# Design review: an antibody Fv against CutA1

The target is the CutA1 divalent ion tolerance protein from Pterygota.

Target sequence: MEYEPGTHSVAYVTAPNDETAKKIARGLVENKLAACVNIIPQITSIYEWKDKIEEDSEVLMMIKTRTSIIEELTKYVRENHPYEVCEVITLPIQSGNPPYLKWLGEAVKEKN

Starting antibody, VH then VL: VH: EVKLQESGGGLVQPGGSLKLSCATSGFGLQKVPDYWVRQTPEKRLEWVAYINSNGRETYYPDTVKGRFTISRDNAKNTLYLQMSRLKSEDTAMYYCAREILLTYKVYWGQGTTVTVSS VL: DIVLTQSPSSLSASLGDTITITCHASQNVNIFVSWYQQKPGNIPKLLIYKASNLQTGVPSRFSGSGSGTGFTLTISSLQPEDIATYYCQQDYGNSLTFGGGTKLEIK

Predicted starting complex, target first:
Amino acid sequence: MEYEPGTHSVAYVTAPNDETAKKIARGLVENKLAACVNIIPQITSIYEWKDKIEEDSEVLMMIKTRTSIIEELTKYVRENHPYEVCEVITLPIQSGNPPYLKWLGEAVKEKN
Amino acid sequence: EVKLQESGGGLVQPGGSLKLSCATSGFGLQKVPDYWVRQTPEKRLEWVAYINSNGRETYYPDTVKGRFTISRDNAKNTLYLQMSRLKSEDTAMYYCAREILLTYKVYWGQGTTVTVSS
Amino acid sequence: DIVLTQSPSSLSASLGDTITITCHASQNVNIFVSWYQQKPGNIPKLLIYKASNLQTGVPSRFSGSGSGTGFTLTISSLQPEDIATYYCQQDYGNSLTFGGGTKLEIK
Repeated sequence: MEYEPGTHSVAYVTAPNDETAKKIARGLVENKLAACVNIIPQITSIYEWKDKIEEDSEVLMMIKTRTSIIEELTKYVRENHPYEVCEVITLPIQSGNPPYLKWLGEAVKEKN
Repeated sequence: EVKLQESGGGLVQPGGSLKLSCATSGFGLQKVPDYWVRQTPEKRLEWVAYINSNGRETYYPDTVKGRFTISRDNAKNTLYLQMSRLKSEDTAMYYCAREILLTYKVYWGQGTTVTVSS
Repeated sequence: DIVLTQSPSSLSASLGDTITITCHASQNVNIFVSWYQQKPGNIPKLLIYKASNLQTGVPSRFSGSGSGTGFTLTISSLQPEDIATYYCQQDYGNSLTFGGGTKLEIK
């Protein structure tokens, strides 16, 4: 079975803490909007805000899913995220281990 | 939506202390600075404390510096104002305020009244 | 501290008039000035943010302009519900300072 580049995507979402990240991650997997969510603790977010450099401690979610479901995944994250304007950005998966990519596709629901 | 709820106000004698709390209902604190603001009986709006997003930087106007301490507990989604050596001039409605990142808006609570009188 | 000097301190105008309120900052605040309306017995309500952006639900007869040190709030076609005190506010620095307020009355 040959994988077509971009059929799956990685989504990155930041969260304020581990508890929030786990809650969202469980919901994504339970609703078949993601196959797997890796939670990366203790990240530092550095950005400019009103001409000043801000620095925050956060958690990063690395979400593996179908590219076709990204719109619904983004909606779920927005509705369940504590930030008014949360970040959800995605990167296409170019390639990977074939049995893993096959499982990824099977674990995520299809777009209606 | 984000709701800010202040508590801890009341009547206190000059020289007394109070600790105000501000809780966010159903949501965590945003990733931007938080403030305490007061409105005096003369209707002047005055900032009284600033704390940045990670809690490491705090600033105060000279009128309260050394007497007021702002702090935040991001795990509990709570902002605090410790007020000490209160004066009659500190009588005001105290509001917590926070920015919402990427919107450039400041959201206010409903306020808690502090009255300093003998 | 960044000092905001707001003028006038009070203003009396007729229904349907257009009025302006000015706010001068003691140092550059870029575009980070907001305008608030406070009616008696209520908390301040956001009207304008980032100098010129209208808050959702605020009538289009309110507008703001300016950058750097000079800012204005304009209210056109004054209505009876516009009786309030208006404040400018900056949040550019590590402080959140306010103008002294403008009390608007309609005669």

Every structure and every effect described here is computed from a predicted model of the complex, and none has been confirmed by experiment.

## The first VH loop, from Pro16 to Trp49

The variant L29D with P33E changes two residues in the first VH loop, CDR-H1, and its predicted binding is much stronger than that of the starting antibody. Residues are numbered sequentially along each chain. The starting antibody has no reliable predicted placement on the target, so the old contacts of Leu29 and Pro33 cannot be described. In the new model, VH Asp29 rests against target Pro16 and Pro82 and hydrogen-bonds to target Asn17. VH Glu33 hydrogen-bonds to target Trp49 and forms a salt bridge with target Lys50, although target Glu54, also acidic, lies close by. The likely benefit is that two acidic side chains can make polar and charged contacts that leucine and proline cannot. The substitutions arrive together, so neither earns the credit alone. This variant becomes the reference.

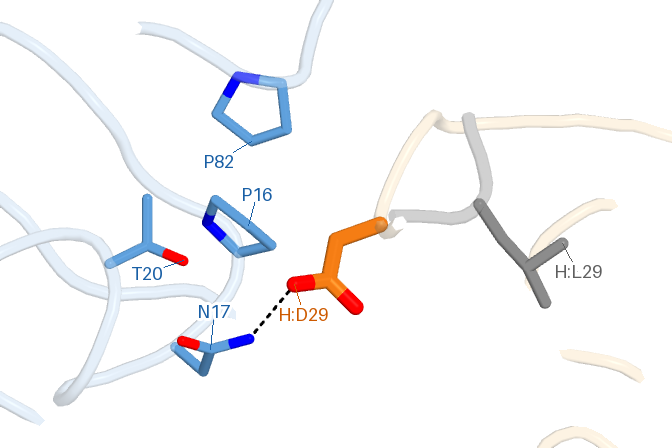
VH L29D, with the old side chain in gray, the new one in orange and target residues Pro16, Asn17, Thr20 and Pro82 in blue. In every panel, a dashed line is a polar contact in that particular model; the text follows the consensus of the predictions, so the two can differ.

Y35W, at the end of the same loop, leaves predicted binding about where it was. VH Tyr35 makes only a slight contact with target Lys50 in the reference, and Trp35 has no lasting contact with the target at all. The probable reason is that little was at stake: a side chain that contributes almost nothing can be exchanged at little cost. The reference is unchanged.

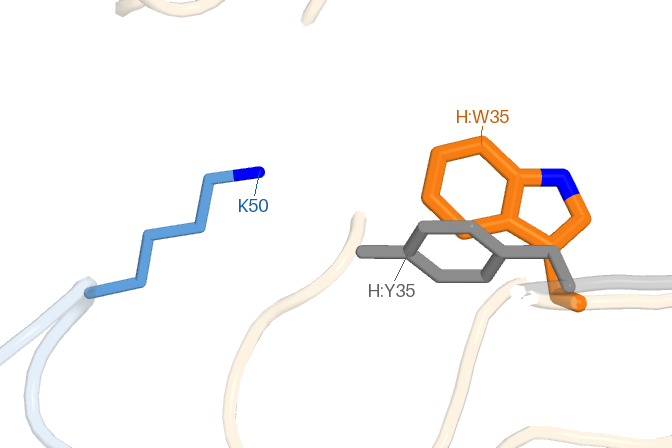
VH Y35W, shown beside target Lys50.

## The third VH loop over Trp49 and Lys50

Y104E, in the third VH loop (CDR-H3), is strongly disfavored by the calculation. In the reference, VH Tyr104 lies against target Trp49 and Lys50; Glu104 only grazes Trp49. The damage spreads beyond this position. VH Glu33 loses both its hydrogen bond to Trp49 and its salt bridge with Lys50, and VL Phe32 comes away from target Asp51. Glutamate could in principle attract Lys50, but no such contact appears in the model. The loss probably reflects the missing aromatic ring, which gave Trp49 a broad surface to rest on. The reference keeps Tyr104.

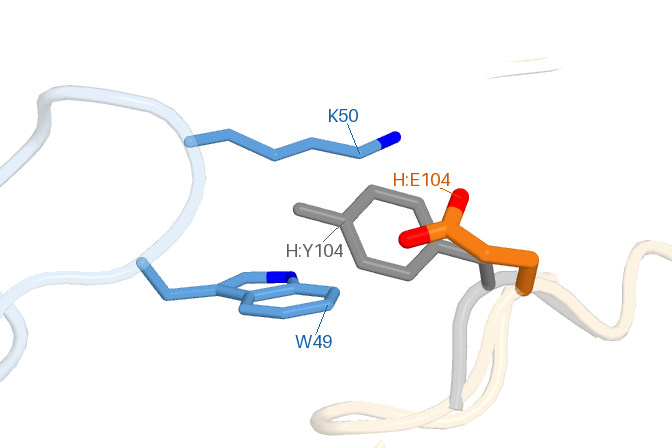
VH Y104E, shown with target Trp49 and Lys50.

## The first loops of both chains

The next variant joins D29E in VH to F32R in the first VL loop, CDR-L1, and it is predicted to bind about as well as the reference. VH Glu29 repeats what Asp29 does, touching target Pro16 and Pro82 and hydrogen-bonding to target Asn17. VL Phe32 sits against target Lys50 and Asp51. Arg32 still touches Lys50, whose positive charge it shares, and gains a salt bridge with Asp51. The backbone of VL Gly93 also picks up a hydrogen bond to target Lys52. At VL position 32, attraction to Asp51 and repulsion from Lys50 may roughly cancel. The substitutions are not carried forward.

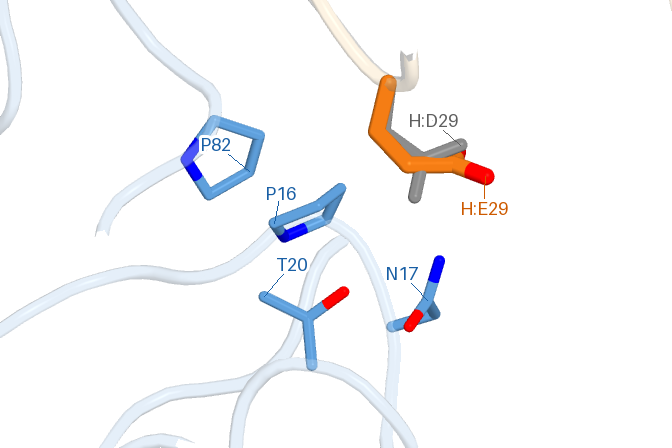
VH D29E, shown with target Pro16, Asn17, Thr20 and Pro82.

## Leu102 and its neighbors

L102M in CDR-H3 makes no real difference to predicted binding. VH Leu102 nestles against target Trp49 and Val85, while Met102 keeps Val85 and touches target Tyr47 in place of Trp49. Both side chains are nonpolar and similar in bulk, which plausibly explains why one substitutes for the other. The reference retains Leu102.

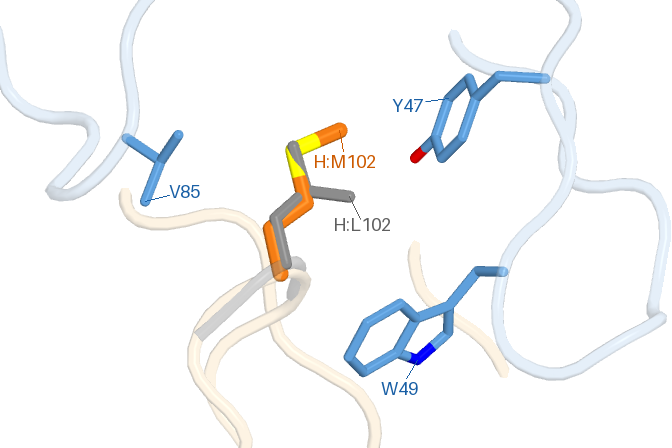
VH L102M, shown with target Tyr47, Trp49 and Val85.

D29G and Y104V, both in VH, together give a much poorer predicted binder. Asp29 had its contacts with target Pro16, Pro82 and Asn17, and Tyr104 had its place against Trp49 and Lys50. With both replaced, the model no longer places either residue reliably, so no new contacts can be assigned. Glycine has no side chain to reach the target and valine has no aromatic ring, and either lack could contribute. The variant cannot divide the blame between them. Neither substitution is kept.

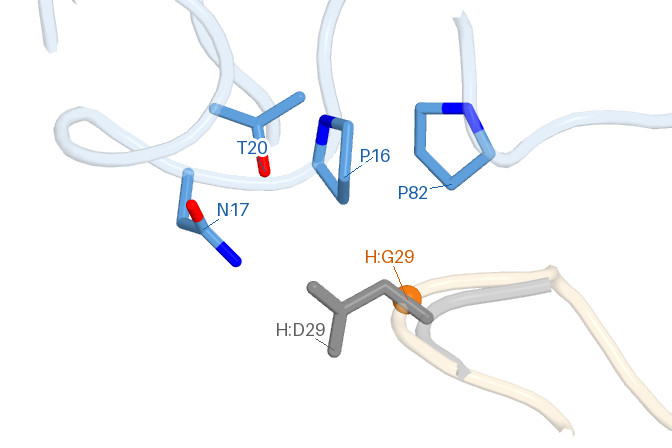
VH D29G, shown with target Pro16, Asn17, Thr20 and Pro82.

L102V in VH, paired with D91N in the third VL loop (CDR-L3), is a poorer predicted binder than the reference. Val102 still touches target Val85 but no longer reaches Trp49. VL Asp91 both touches target Lys50 and forms a salt bridge with it, whereas Asn91 retains only the touch. VH Lys31 gains a contact with target Glu58, which does not make up the difference. The shorter nonpolar side chain and the lost negative charge may each contribute to the predicted loss, but their shares cannot be separated. The reference still stands.

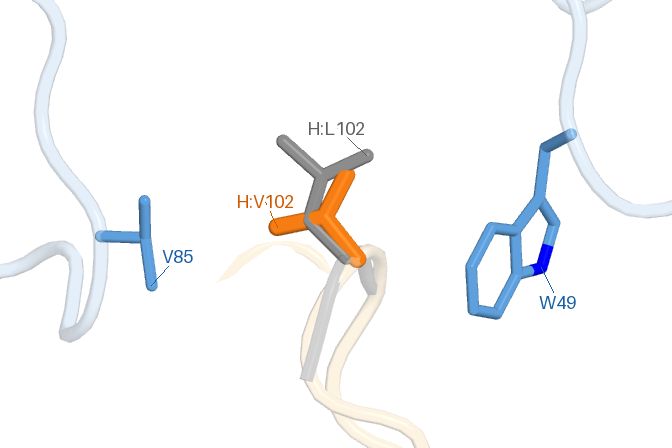
VH L102V, shown with target Trp49 and Val85.

## The third VL loop beside Lys50 and Asp51

Y92R in CDR-L3 is favored by the calculation, with predicted binding plainly stronger. VL Tyr92 touches target Asp51. Arg92 maintains that touch and adds a salt bridge with the same residue. Elsewhere, VH Glu57 gains a salt bridge with target Lys52, and VL Gly93 forms a backbone-to-backbone hydrogen bond with target Lys50. The simplest explanation is charge: a positive side chain probably suits the negative Asp51 better than a neutral one. Arg92 joins the reference.

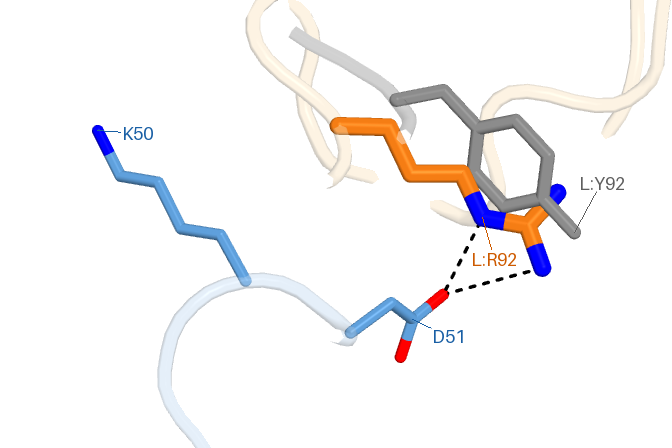
VL Y92R, shown with target Lys50 and Asp51.

Y50A in the second VH loop (CDR-H2), together with G93F in CDR-L3, is predicted to destabilize the complex. VH Tyr50 has only marginal contact with target Lys52 and Glu54, and Ala50 has none that lasts. VL Gly93 loses its backbone hydrogen bond with Lys50, while the new Phe93 rests on Asp51. Two VH hydrogen bonds also vanish, from Glu33 to target Trp49 and from Asn52 to target Glu54. Phenylalanine is far larger than glycine and may disturb the close backbone approach, but the paired change leaves that unproven. Both positions revert to the reference.

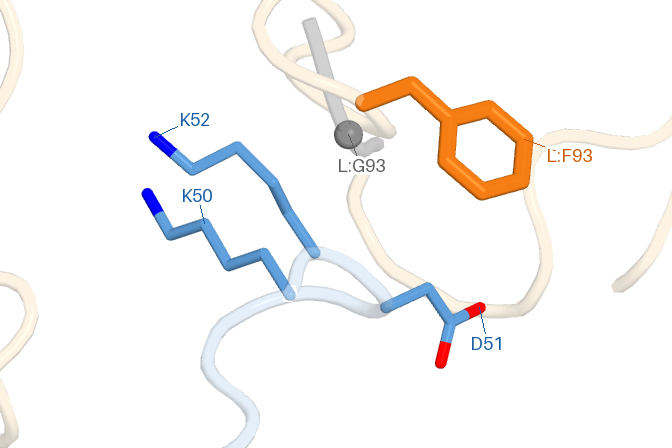
VL G93F, shown with target Lys50, Asp51 and Lys52.

## The tip of the third VH loop at Glu84

T103H in CDR-H3 is a far poorer predicted binder. Its local contacts suggest otherwise: VH Thr103 touches target Glu84, and His103 keeps that touch and adds a hydrogen bond. VH Glu33 also gains a contact with target Trp49. The cost appears at VH Gln30, whose side chain loses its hydrogen bonds to the backbone of target Pro82 and Glu84, along with its contact with target Tyr83. Histidine's greater bulk may displace this neighboring part of the interface, though the contacts alone do not prove it. Thr103 remains in the reference.

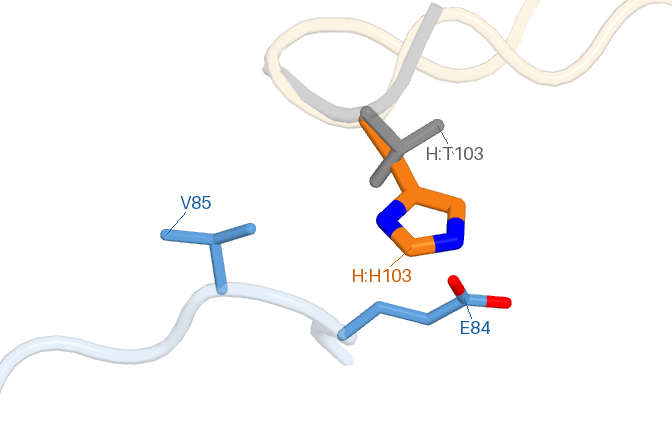
VH T103H, shown with target Glu84 and Val85.

## Asn52 and Tyr104

N52S in CDR-H2 and Y104I in CDR-H3, both in VH, leave the complex much less stable in the prediction. Asn52 hydrogen-bonds to target Glu54; Ser52 has no steady contact with the target. Tyr104 covers target Trp49 and Lys50; Ile104 has no steady contact either. VH Leu101 gains a contact with Glu54, but the hydrogen bond from VH Glu33 to Trp49 is lost. Isoleucine is nonpolar but not aromatic, which may be why it fails to take over from tyrosine. The serine change could also contribute, and the pairing hides how much. The reference stays put.

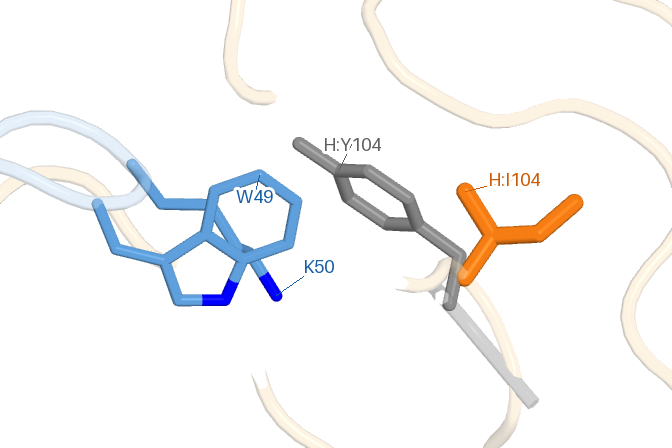
VH Y104I, shown with target Trp49 and Lys50.

## Leu101 between Tyr47 and Trp49

L101I in CDR-H3 yields essentially the same predicted binding. VH Leu101 lies against target Tyr47 and Trp49, and Ile101 touches the same two residues. Leucine and isoleucine are equally sized nonpolar side chains, so a near tie is unsurprising. On its own, this substitution is not adopted.

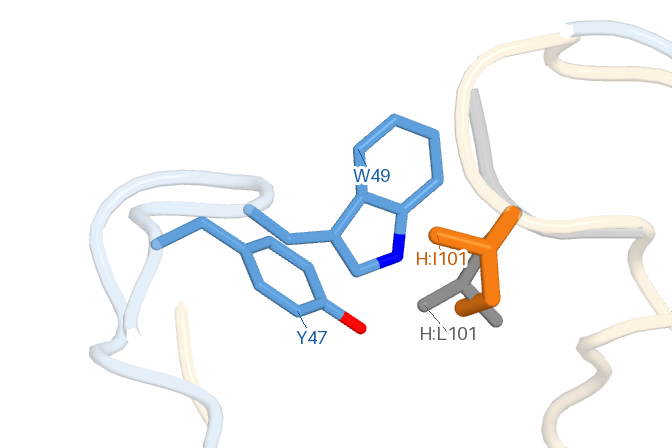
VH L101I, shown with target Tyr47 and Trp49.

E99R and L101D, both in CDR-H3, are together heavily disfavored by the calculation. VH Glu99 forms a salt bridge with target Lys50, while Arg99 places a second positive charge near it. Asp101 hydrogen-bonds to target Tyr47 and Trp49, replacing leucine's nonpolar contact, but also sits near the negative target Asp56. VH Tyr35 gains a hydrogen bond to Lys50, whereas VL Asp91 loses its contact and salt bridge there. Like charges facing each other at both positions probably account for much of the loss, in proportions this variant cannot settle. The reference keeps Glu99 and Leu101.

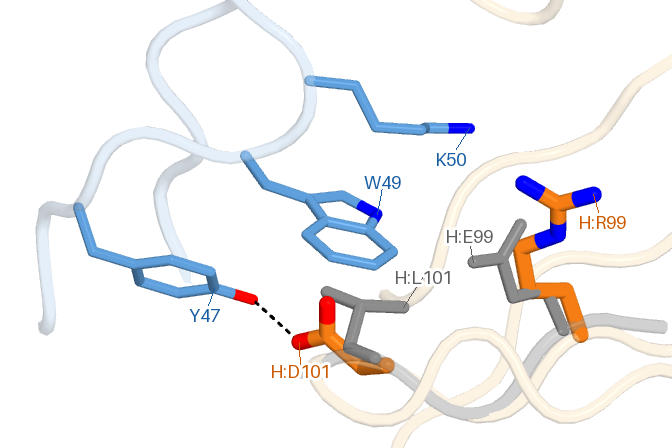
VH L101D and E99R, shown with target Tyr47, Trp49 and Lys50.

## Gln30 and Tyr59

Q30E in CDR-H1 and Y59R in CDR-H2, both in VH, bring a large drop in predicted binding. The side chain of Gln30 hydrogen-bonds to the backbone of target Pro82 and Glu84 and touches Tyr83; Glu30 keeps none of this. Tyr59 rests on target Lys52, and Arg59 has no steady contact. Hydrogen bonds from VH Asp29, Glu33 and Asn52 to target Asn17, Trp49 and Glu54 disappear as well. Each new charge is poorly matched to a nearby target residue, Glu84 for glutamate and Lys52 for arginine, which may explain the wide loss. Neither change is carried forward.

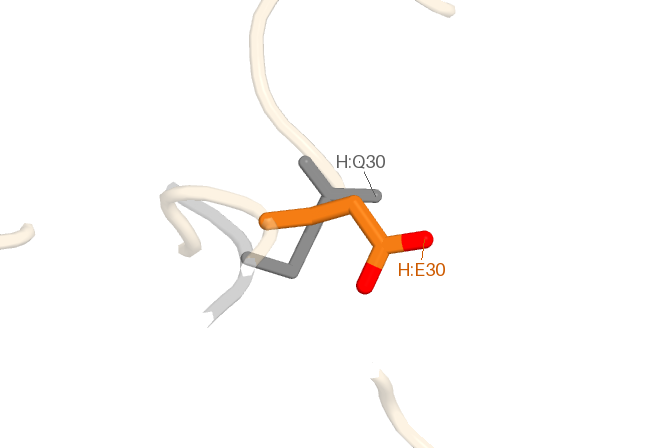
VH Q30E, with the old binder laid onto the new pose and no target residue close enough to be drawn.

## Positions 101 and 103 together

L101I with T103A, both in CDR-H3, is a better predicted binder by a clear margin. Ile101 again touches target Tyr47 and Trp49, as leucine does. Ala103 still touches target Glu84, as threonine does. VH Glu33 gains a contact with Trp49, and VH Ile100 gains one with Glu84. Because L101I alone changes almost nothing, the gain probably depends on T103A, perhaps because the smaller alanine lets the loop settle closer. T103A is not tested by itself, so a joint effect remains possible. Both substitutions enter the reference.

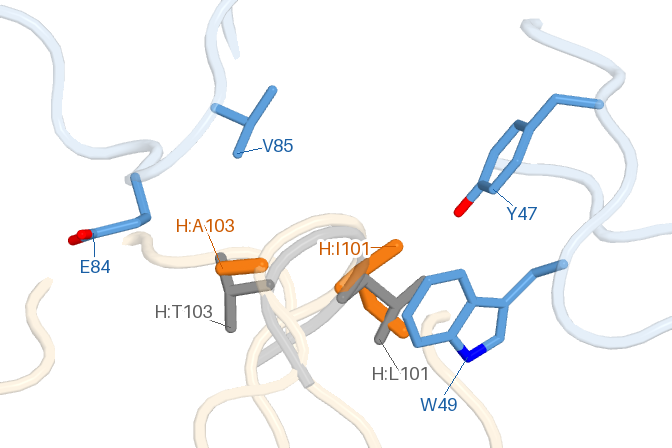
VH L101I and T103A, shown with target Tyr47, Trp49, Glu84 and Val85.

This reference is the overall best design, with far stronger predicted binding than the starting antibody. It carries L29D, P33E, L101I and T103A in VH, and Y92R in VL.

Best design, VH then VL: VH: EVKLQESGGGLVQPGGSLKLSCATSGFGDQKVEDYWVRQTPEKRLEWVAYINSNGRETYYPDTVKGRFTISRDNAKNTLYLQMSRLKSEDTAMYYCAREIILAYKVYWGQGTTVTVSS VL: DIVLTQSPSSLSASLGDTITITCHASQNVNIFVSWYQQKPGNIPKLLIYKASNLQTGVPSRFSGSGSGTGFTLTISSLQPEDIATYYCQQDRGNSLTFGGGTKLEIK

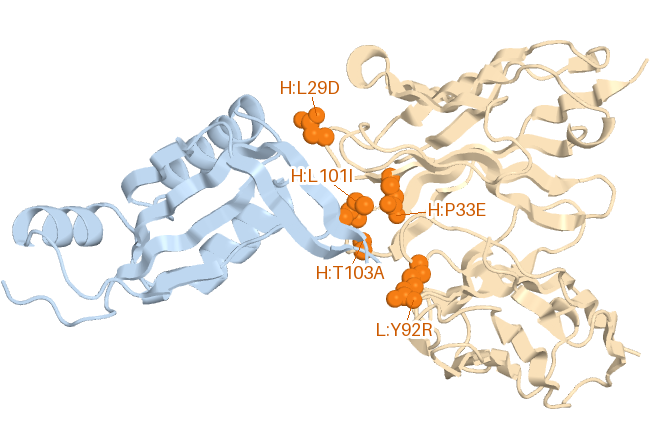
The whole final complex, with the target in pale blue, the binder in pale orange and the side chains that differ from the start as orange spheres.

## What this target wants from a binder

The predictions favor a nonpolar and aromatic center ringed by matched charges. At the center, VH Tyr104 covers target Trp49 and Lys50. Glutamate there is predicted to be very costly by itself, and valine and isoleucine appear only in paired variants that also fare badly, so an aromatic side chain looks the safest choice. VH position 101 accepts leucine or isoleucine against Tyr47 and Trp49. Position 102 accepts leucine or methionine, while valine is doubtful because it was tried only alongside a VL change.

Around Lys50, the predictions favor acidic residues at VH 99 and VL 91, although the evidence for each comes from paired changes. Asp51 favors arginine at VL 92, the clearest single gain. At VH 29, aspartate and glutamate both reach Pro16, Pro82 and Asn17. Gln30 appears worth keeping for its hold on the backbone of Pro82 and Glu84, and a small residue at VH 103 seems to suit the neighboring loop.

The main things to avoid are bulk at VH 103 and, with less certainty because each was tried in a pair, positive charge at VH 99 facing Lys50, negative charge at VH 101 near Asp56 or at VH 30 near Glu84, and bulk at VL 93. A new local contact is not enough to recommend a change: histidine at VH 103 gains a hydrogen bond, yet the complex is predicted to be much less stable.